Target, a DUF4174 domain-containing protein from Psychroserpens (possibly one domain of it): MKLHNILLCSLITFLSFQMNAQDLLKHQWKDRVLLIATNNTNTPKFQNQLKTLQNQEKNLKYRKLIIYQITPSYYSQRVSEENKWTKRPELYQKMKTNDNTFEVILIGLDGGEKLRQNELLTTNKLFAIIDGMPMRRAETGNKN

Starting design, an 84-residue minibinder: MIEKVLKVLRLLSSVLEKIIKNSKDFDEAKEKAQKAFNKIFKKVFGVDILDFEGLTEEEKKAKKILFPHFSMMFVTEWYKVKNS

Predicted complex (target, then binder):
Amino acid sequence: MKLHNILLCSLITFLSFQMNAQDLLKHQWKDRVLLIATNNTNTPKFQNQLKTLQNQEKNLKYRKLIIYQITPSYYSQRVSEENKWTKRPELYQKMKTNDNTFEVILIGLDGGEKLRQNELLTTNKLFAIIDGMPMRRAETGNKN
Amino acid sequence: MIEKVLKVLRLLSSVLEKIIKNSKDFDEAKEKAQKAFNKIFKKVFGVDILDFEGLTEEEKKAKKILFPHFSMMFVTEWYKVKNS
């Protein structure tokens, strides 16, 4: 049963990739996560997205937001000029859902996806979405 | 897996009010609630939720399902206690 064995091996490989995505699981109830996904780091949209975030360190830290740059082979948790790229193809494979060259994905404290779009995400929209989250409002004491 | 997920949520529901009432602020309540969740998860699933390499795929899926529900339960109870 050659086909049966191929399907079994495929399932085992798929489960291995899911287990290797544990980097994001560590952020649940600790950090919010913004993933900036691209298959080409030299594109203007990707570079412009990085520029919009580079002057925002205090505002990002205040919201406990961690930034990930992810490509088909590597990721980095930095948005500065001195990125530190770590080889991890599984992260892009698991998180990217289409063939578009650019995608941003926002994950809340609960681990749930809150935004996914192929357009550049402005800091005004990013912060407005985060500041409206129930956990964020409770965290900052915004009680009505 | 669904039975265990529901059991965790039921047990968590039974302790959140007391945790929040016995906490001085949001940060303390959140810390205590997370510790309670970790203990309940270990009691029901038999593994430490913080040991990511030790979790099976089923347990990882359970964690992924549980945290959104836990988060909503916690925030709901926080405001209920805070407004009473």
């Amino acid at each position: 049963m050659k086909l049966h064995n191929i399907l079994l091996c495929s399932l085992i490989t798929f489960l291995s990739f899911q287990m290797n995505a544990q980097d994001l699981l560590k952020h649940q109830w600790k950090d919010r996560v913004l993933l900036i996904a691209t298959n080409n780091t030299n594109t203007p949209k990707f570079q412009n997205q990085l520029k919009t975030l580079q002057n925002q360190e205090k505002n990002l830290k205040y919201r406990k937001l961690i930034i990930y740059q992810i490509t088909p082979s590597y990721y980095s948790q930095r948005v500065s000029e001195e990125n530190k790229w770590t080889k991890r193809p599984e992260l892009y494979q698991k998180m990217k859902t289409n063939d578009n060259t650019f995608e941003v994905i926002l994950i809340g404290l609960d681990g749930g996806e809150k935004l996914r779009q192929n357009e550049l995400l402005t800091t005004n929209k990013l912060f407005a979405i985060i500041d409206g989250m129930p956990m964020r409002r409770a965290e900052t004491g915004n009680k009505n | 897996m669904i039975e265990k997920v529901l059991k965790v949520l039921r047990l968590l529901s039974s302790v959140l009010e007391k945790i929040i009432k016995n906490s001085k602020d949001f940060d303390e309540a959140k810390e205590k609630a997370q510790k309670a969740f970790n203990k309940i998860f270990k009691k029901v699933f038999g593994v430490d939720i913080l040991d990511f390499e030790g979790l099976t795929e089923e347990e990882k899926k359970a964690k992924k399902i549980l945290f959104p529900h836990f988060s909503m339960m916690f925030v709901t109870e926080w405001y209920k206690v805070k407004n009473s």

In the starting model, the binder's second and third helices lie against the target's Trp29 and a helical stretch bearing Pro134, Met135, Ala138 and Glu139. The loop between these binder helices reaches the target's Leu25. All structures and binding effects described here are computed, and none has been checked by experiment.

## Step 1: position 52

Q: The binder's loop residue Phe52 rests against the target's Leu25 and Lys26. What does F52W do?

A: Predicted binding is about the same, and the starting design stays. Trp52 touches Leu25 but not Lys26, so the larger ring appears to add nothing useful.

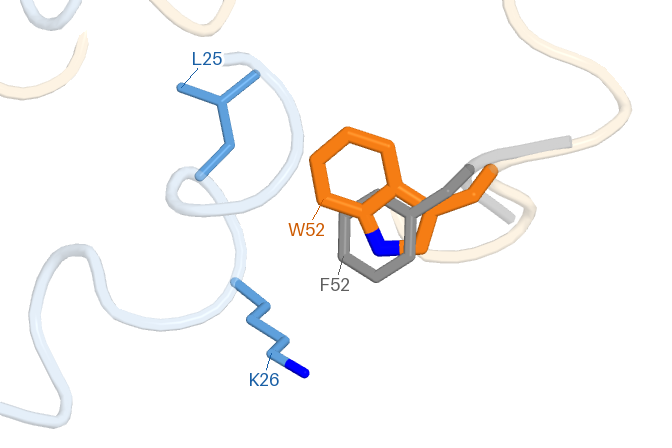
F52W near the target's Leu25 and Lys26, with the old binder laid onto the new pose, the old side chain gray, the new one orange and target residues blue. These views use one predicted model apiece and draw its polar contacts as dashes; the discussion ignores those that don't recur across predictions.

## Step 2: position 70

Q: Phe70, in the binder's third helix, leans on the target's Trp29. How does F70Y fare?

A: It comes out behind in the prediction and is dropped. The model cannot place this variant reliably. Tyrosine adds only a hydroxyl, which may be hard to accommodate without a hydrogen-bond partner.

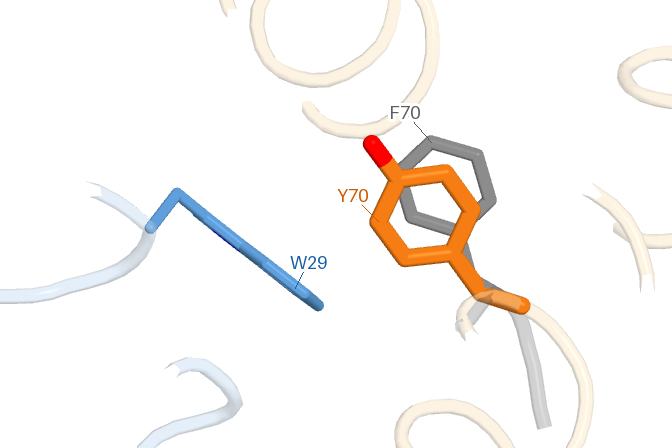
F70Y beside the target's Trp29.

## Step 3: position 67

Q: On the same helix, Phe67 contacts the target's Gln28 and Trp29. What follows from F67N?

A: The calculation favors it, making it the best design so far. Asn67 still touches Trp29 and hydrogen-bonds to the target's Gln18 and Gln28. Its amide can donate and accept hydrogen bonds, which probably suits these glutamines better than a phenyl ring does.

Elsewhere, the binder's Glu53 and Lys64 now meet the target's Gln22 and Gln18, respectively, and its Asp27 nears the like-charged target Glu139. Binder Ser71 loses its hydrogen bond to Trp29, and some packing by binder Lys30 and Phe52 disappears.

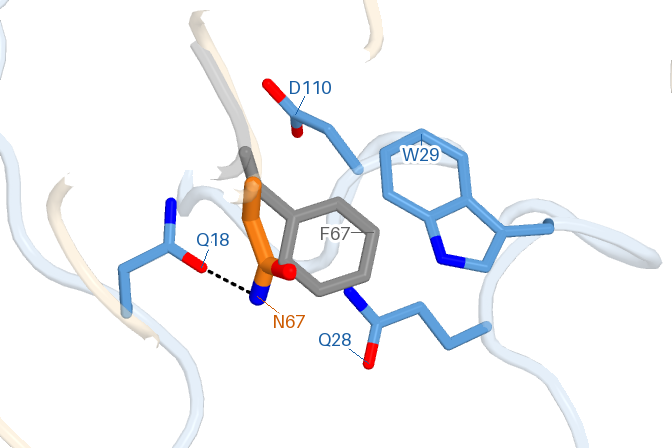
F67N among the target's Gln18, Gln28, Trp29 and Asp110, with the old binder laid onto the new pose.

## Step 4: position 69

Q: His69, in the binder's third helix, touches the target's Ser10. Does H69R make a difference?

A: The two designs are level by the score, so His69 stays. Arg69 finds no lasting partner. The binder's Asn67 gains a hydrogen bond to the backbone of target Asp110, while binder Lys64 leaves Gln18. These changes may offset each other.

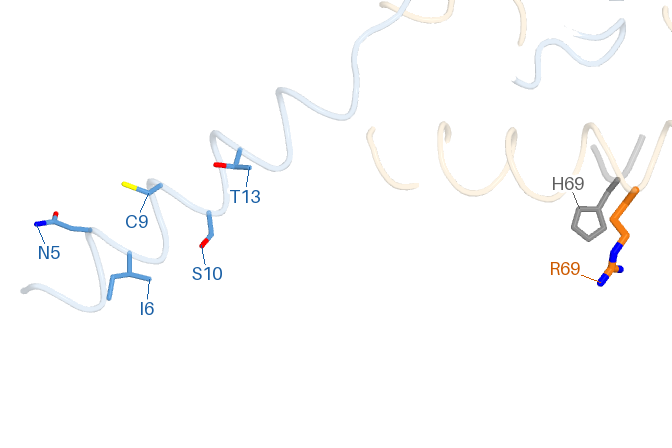
H69R near the target's Ile6, Cys9, Ser10 and Thr13.

## Step 5: position 64

Q: The binder's Lys64, also in the third helix, lies against the target's Gln18. What happens with K64N?

A: Predicted binding is stronger, and Asn64 joins Asn67 in the best design so far. It keeps the Gln18 contact, while binder Tyr79 loses a hydrogen bond to the backbone of target Ala138. The contacts do not explain the gain, though a shorter side chain or the removal of positive charge may help.

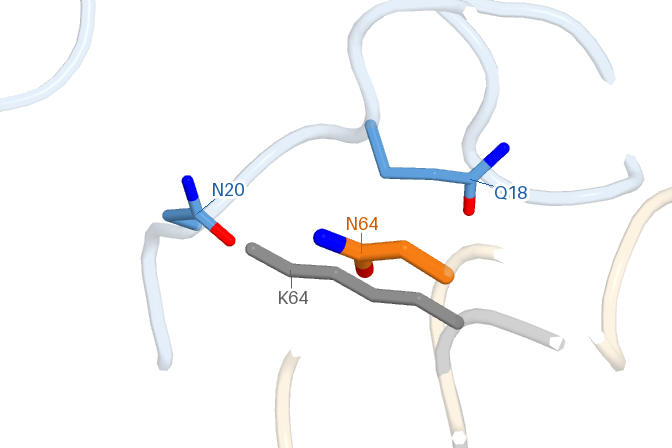
K64N beside the target's Gln18 and Asn20.

## Step 6: position 67

Q: The binder's Asn67 hydrogen-bonds to the target's Gln18 and Gln28 and touches Trp29. What is the effect of N67H?

A: This variant is far inferior by the score and is discarded. No dependable pose emerges. Histidine can form hydrogen bonds too, but its bulkier ring may not put them where the amide does.

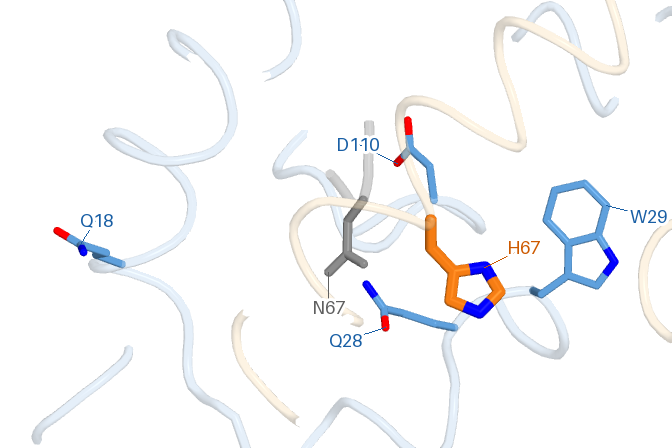
N67H with the target's Gln18, Gln28, Trp29 and Asp110.

## Step 7: positions 53 and 74

Q: The binder's loop residue Glu53 touches the target's Gln22 and hydrogen-bonds to it through its own backbone. Phe74, in the third helix, rests on the target's Met135. How do E53I and F74V fare together?

A: The pair falls far behind in the prediction, with an uncertain pose, and neither is kept. A branched isoleucine might distort the loop, or valine might be too short to reach Met135. Their effects cannot be separated.

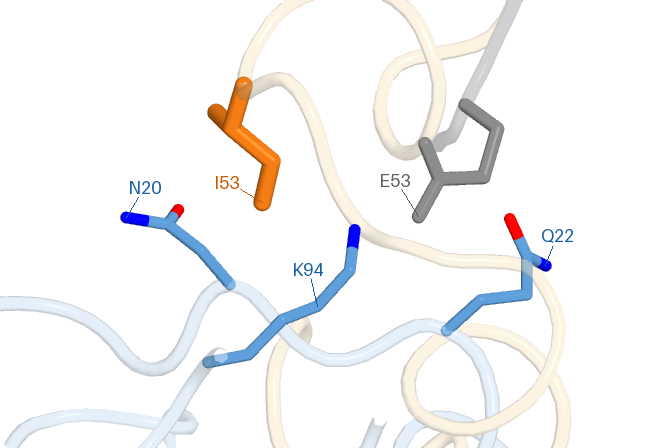
E53I near the target's Asn20, Gln22 and Lys94, with the variant laid onto the earlier design's pose.

## Step 8: positions 30 and 69

Q: Lys30, in the binder's second helix, hydrogen-bonds to the backbone of target Trp29, close to the target's like-charged Lys64. Binder His69 touches target Ser10 and bonds to its backbone. What do K30E and H69R do?

A: The calculation heavily disfavors the pair, which is dropped. The binder has no trustworthy placement. Glutamate might attract the target's Lys64, but it cannot donate a hydrogen bond to a backbone carbonyl as lysine can. H69R was neutral on an earlier design, which casts suspicion on K30E without isolating it.

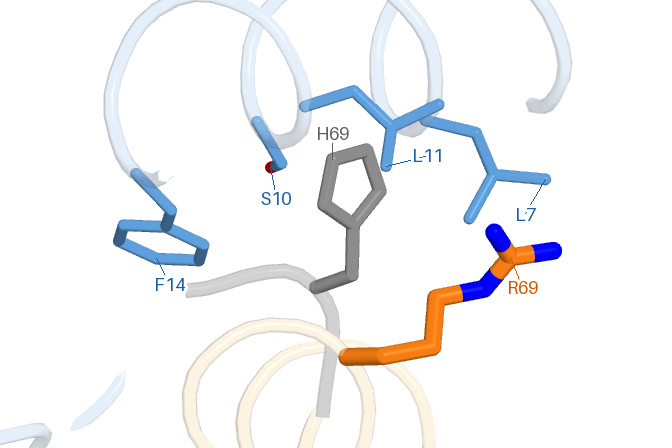
H69R near the target's Leu7, Ser10, Leu11 and Phe14.

## Step 9: positions 6 and 79

Q: Leu6, in the binder's first helix, has no consistent target contact, while Tyr79, in the third, lies against the target's Ala138. What comes of L6I with Y79Q?

A: Predicted binding hardly moves, and neither mutation is retained. Ile6 reaches the target's Leu7, while Gln79 only grazes Ala138. Both contacts may be minor, or a gain may cancel a loss.

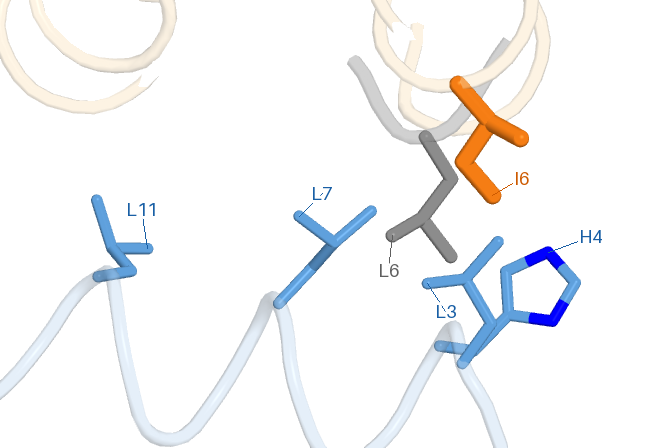
L6I near the target's Leu3, His4, Leu7 and Leu11.

## Step 10: position 26

Q: Phe26, in the binder's second helix, sits against the target's Met135, Ala138 and Glu139. How does F26K compare?

A: Predicted binding is much weaker, so Phe26 remains. The model settles on no reliable arrangement. Lysine could in principle pair with Glu139, but it probably cannot replace the ring's broad nonpolar contact with Met135 and Ala138.

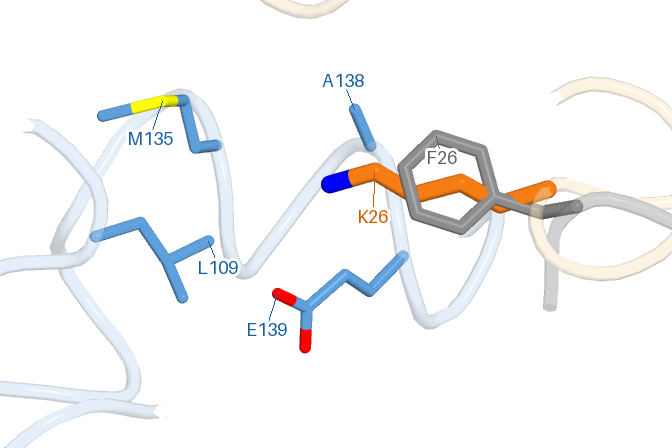
F26K with the target's Leu109, Met135, Ala138 and Glu139.

## Step 11: position 67

Q: The binder's Asn67 lies on the target's Trp29, hydrogen-bonded to Gln18 and Gln28. What does N67A do?

A: Alanine comes out far behind in the prediction and is set aside. Its pose is uncertain. A methyl group cannot make the amide's hydrogen bonds, so being smaller than phenylalanine is apparently not enough here.

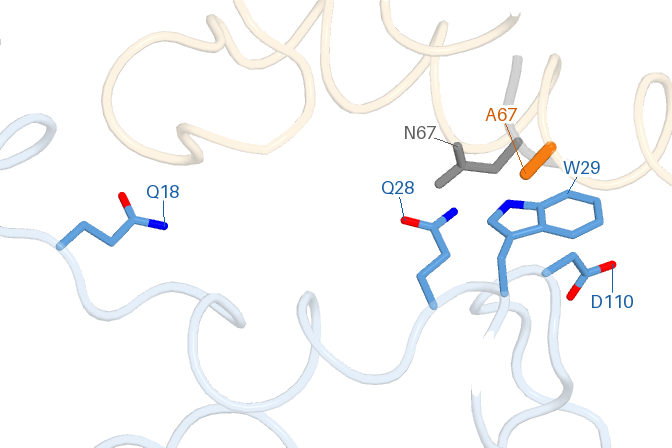
N67A with the target's Gln18, Gln28, Trp29 and Asp110.

## Step 12: position 64

Q: The binder's Asn64 touches the target's Gln18. What is the result of N64D?

A: The calculation has no clear preference, and Asn64 stays. Asp64 keeps the Gln18 contact, although binder Lys63 loses its hydrogen bond to target Gln28. The position seems to accept a short polar side chain, whether neutral or negative.

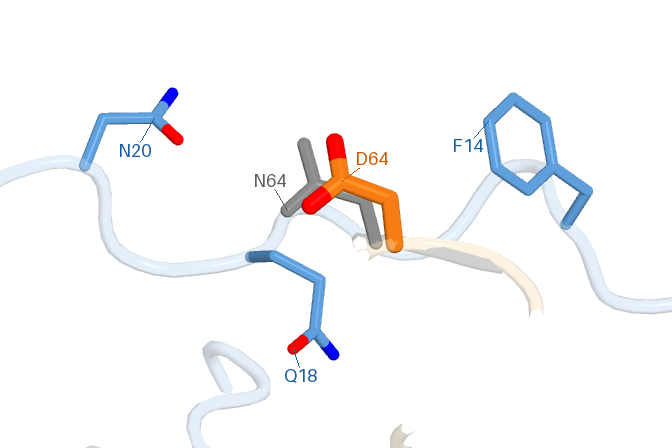
N64D beside the target's Phe14, Gln18 and Asn20.

## Step 13: positions 37 and 63

Q: Phe37, in the binder's second helix, brushes the target's Trp29. Lys63, in the third, hydrogen-bonds to the target's Gln28. How do F37Y and K63R fare?

A: They leave predicted binding essentially unchanged and are not carried forward. Tyr37 still only skims Trp29, and Arg63 keeps the bond to Gln28. Each replacement seems to do its predecessor's job.

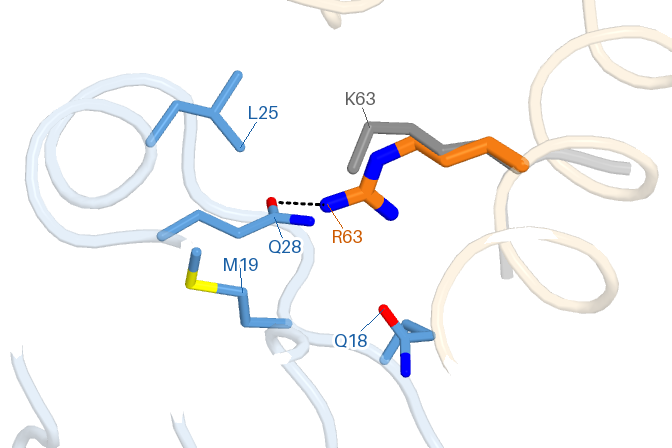
K63R among the target's Gln18, Met19, Leu25 and Gln28.

## Step 14: positions 30 and 70

Q: The binder's Lys30 bonds to the backbone of target Trp29 near the target's Lys64, and binder Phe70 leans on Trp29. What happens with K30A and F70Y?

A: The combination is far inferior by the score and is abandoned. The model cannot place it with confidence. Alanine removes a possible charge repulsion but also the hydrogen bond. F70Y was already disfavored alone, so K30A's share of the loss is unclear.

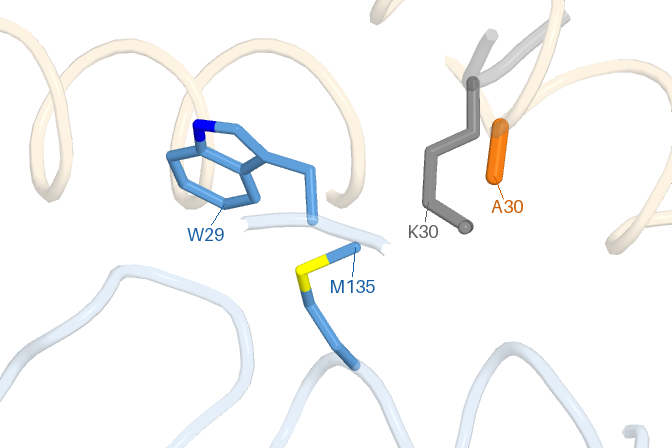
K30A near the target's Trp29 and Met135.

## Step 15: positions 34 and 63

Q: Gln34, in the binder's second helix, contacts the target's Trp29, and binder Lys63 hydrogen-bonds to target Gln28. What do Q34V and K63R do together?

A: They come out far ahead in the prediction, and both join Asn64 and Asn67 in the best design so far. Val34 lies against Trp29, while Arg63 lacks the Gln28 bond and just brushes the target's Met19.

A compact nonpolar side chain may suit the tryptophan ring better than glutamine does. K63R made little difference alongside F37Y, but Q34V is never tried alone, so the gain belongs to the pair.

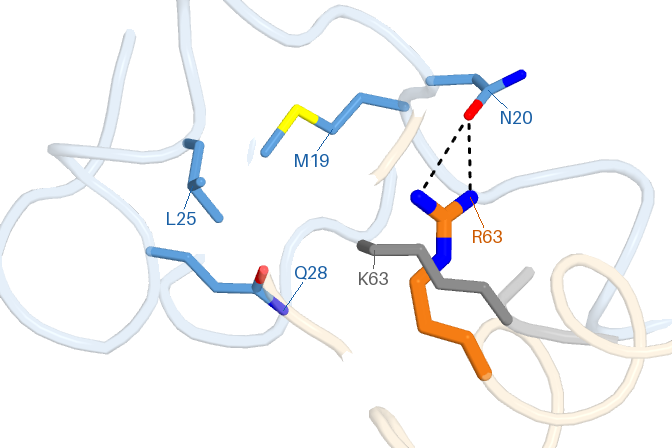
K63R among the target's Met19, Asn20, Leu25 and Gln28.

## Step 16: position 67

Q: The binder's Asn67 now hydrogen-bonds to the target's Gln18 and touches Trp29. What does N67F, restoring the starting residue, do?

A: Predicted binding is far weaker, and Asn67 is kept. Phe67 contacts the target's Gln28 and Trp29, but the Gln18 bond is gone and the binder shifts. Its Leu50, Phe52 and Glu53 lose their backbone hydrogen bonds to target Gln22. The asparagine thus appears to help position the loop as well.

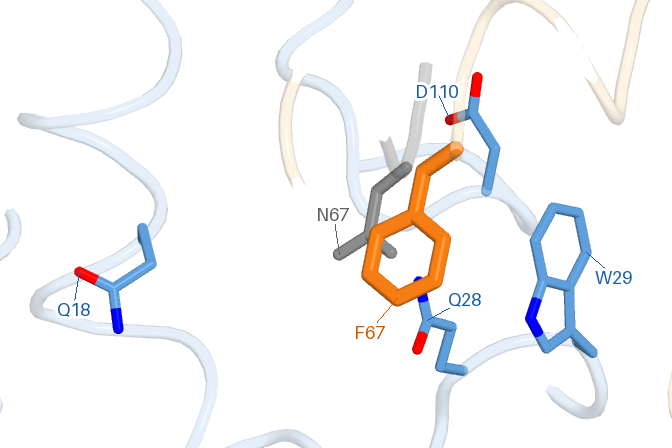
N67F with the target's Gln18, Gln28, Trp29 and Asp110.

## Step 17: position 79

Q: The binder's Tyr79 hydrogen-bonds to the backbone of the target's Ala138 and Asn142, and touches Ala138 and Lys143. How does Y79R fare?

A: The prediction is roughly a tie, so Tyr79 stays. Arg79 holds no persistent target contact. Together with the Y79Q variant, this suggests that the tyrosine's contacts contribute little.

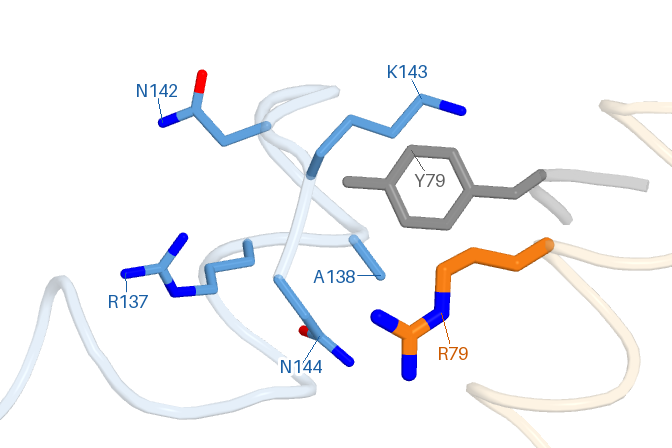
Y79R near the target's Arg137, Ala138, Asn142 and Lys143.

## The resulting design

The best design overall comes from step 15 and carries Q34V, K63R, K64N and F67N. The calculation favors it by a wide margin over the start, and its interface is modeled with confidence.

Its sequence: MIEKVLKVLRLLSSVLEKIIKNSKDFDEAKEKAVKAFNKIFKKVFGVDILDFEGLTEEEKKARNILNPHFSMMFVTEWYKVKNS

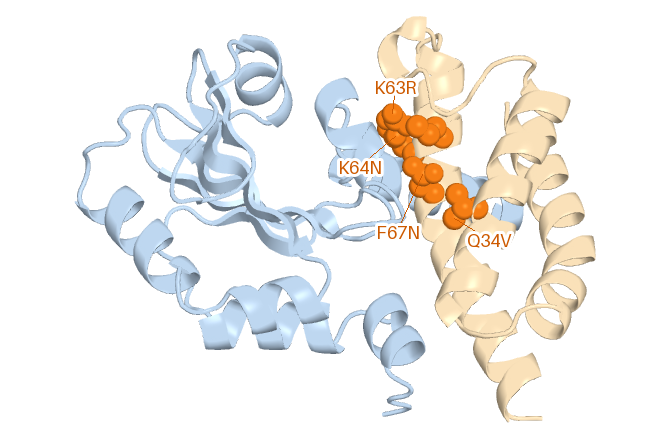
The whole final complex, with the target pale blue, the binder pale orange and side chains that differ from the start as orange spheres.

## What this target wants

The predictions favor nonpolar side chains around two target patches. At Trp29, the binder supplies Phe70 and Val34, the latter favored together with Arg63. At Pro134, Met135 and Ala138, it supplies Phe26, Phe74 and Val75, of which only Phe26 is tested alone.

Near the target's Gln18, the predictions favor short polar residues: asparagine at binder position 67, and asparagine or aspartate at 64. They also support keeping binder Lys30, which bonds to the Trp29 backbone, and the loop whose backbone holds target Gln22, although Lys30 and Glu53 are changed only in paired mutations.

The calculations argue against phenylalanine, histidine or alanine at binder position 67, lysine at 26 and tyrosine at 70. Positions 6, 37, 52, 69 and 79 look more tolerant, but the replacements tried there bring no predicted gain.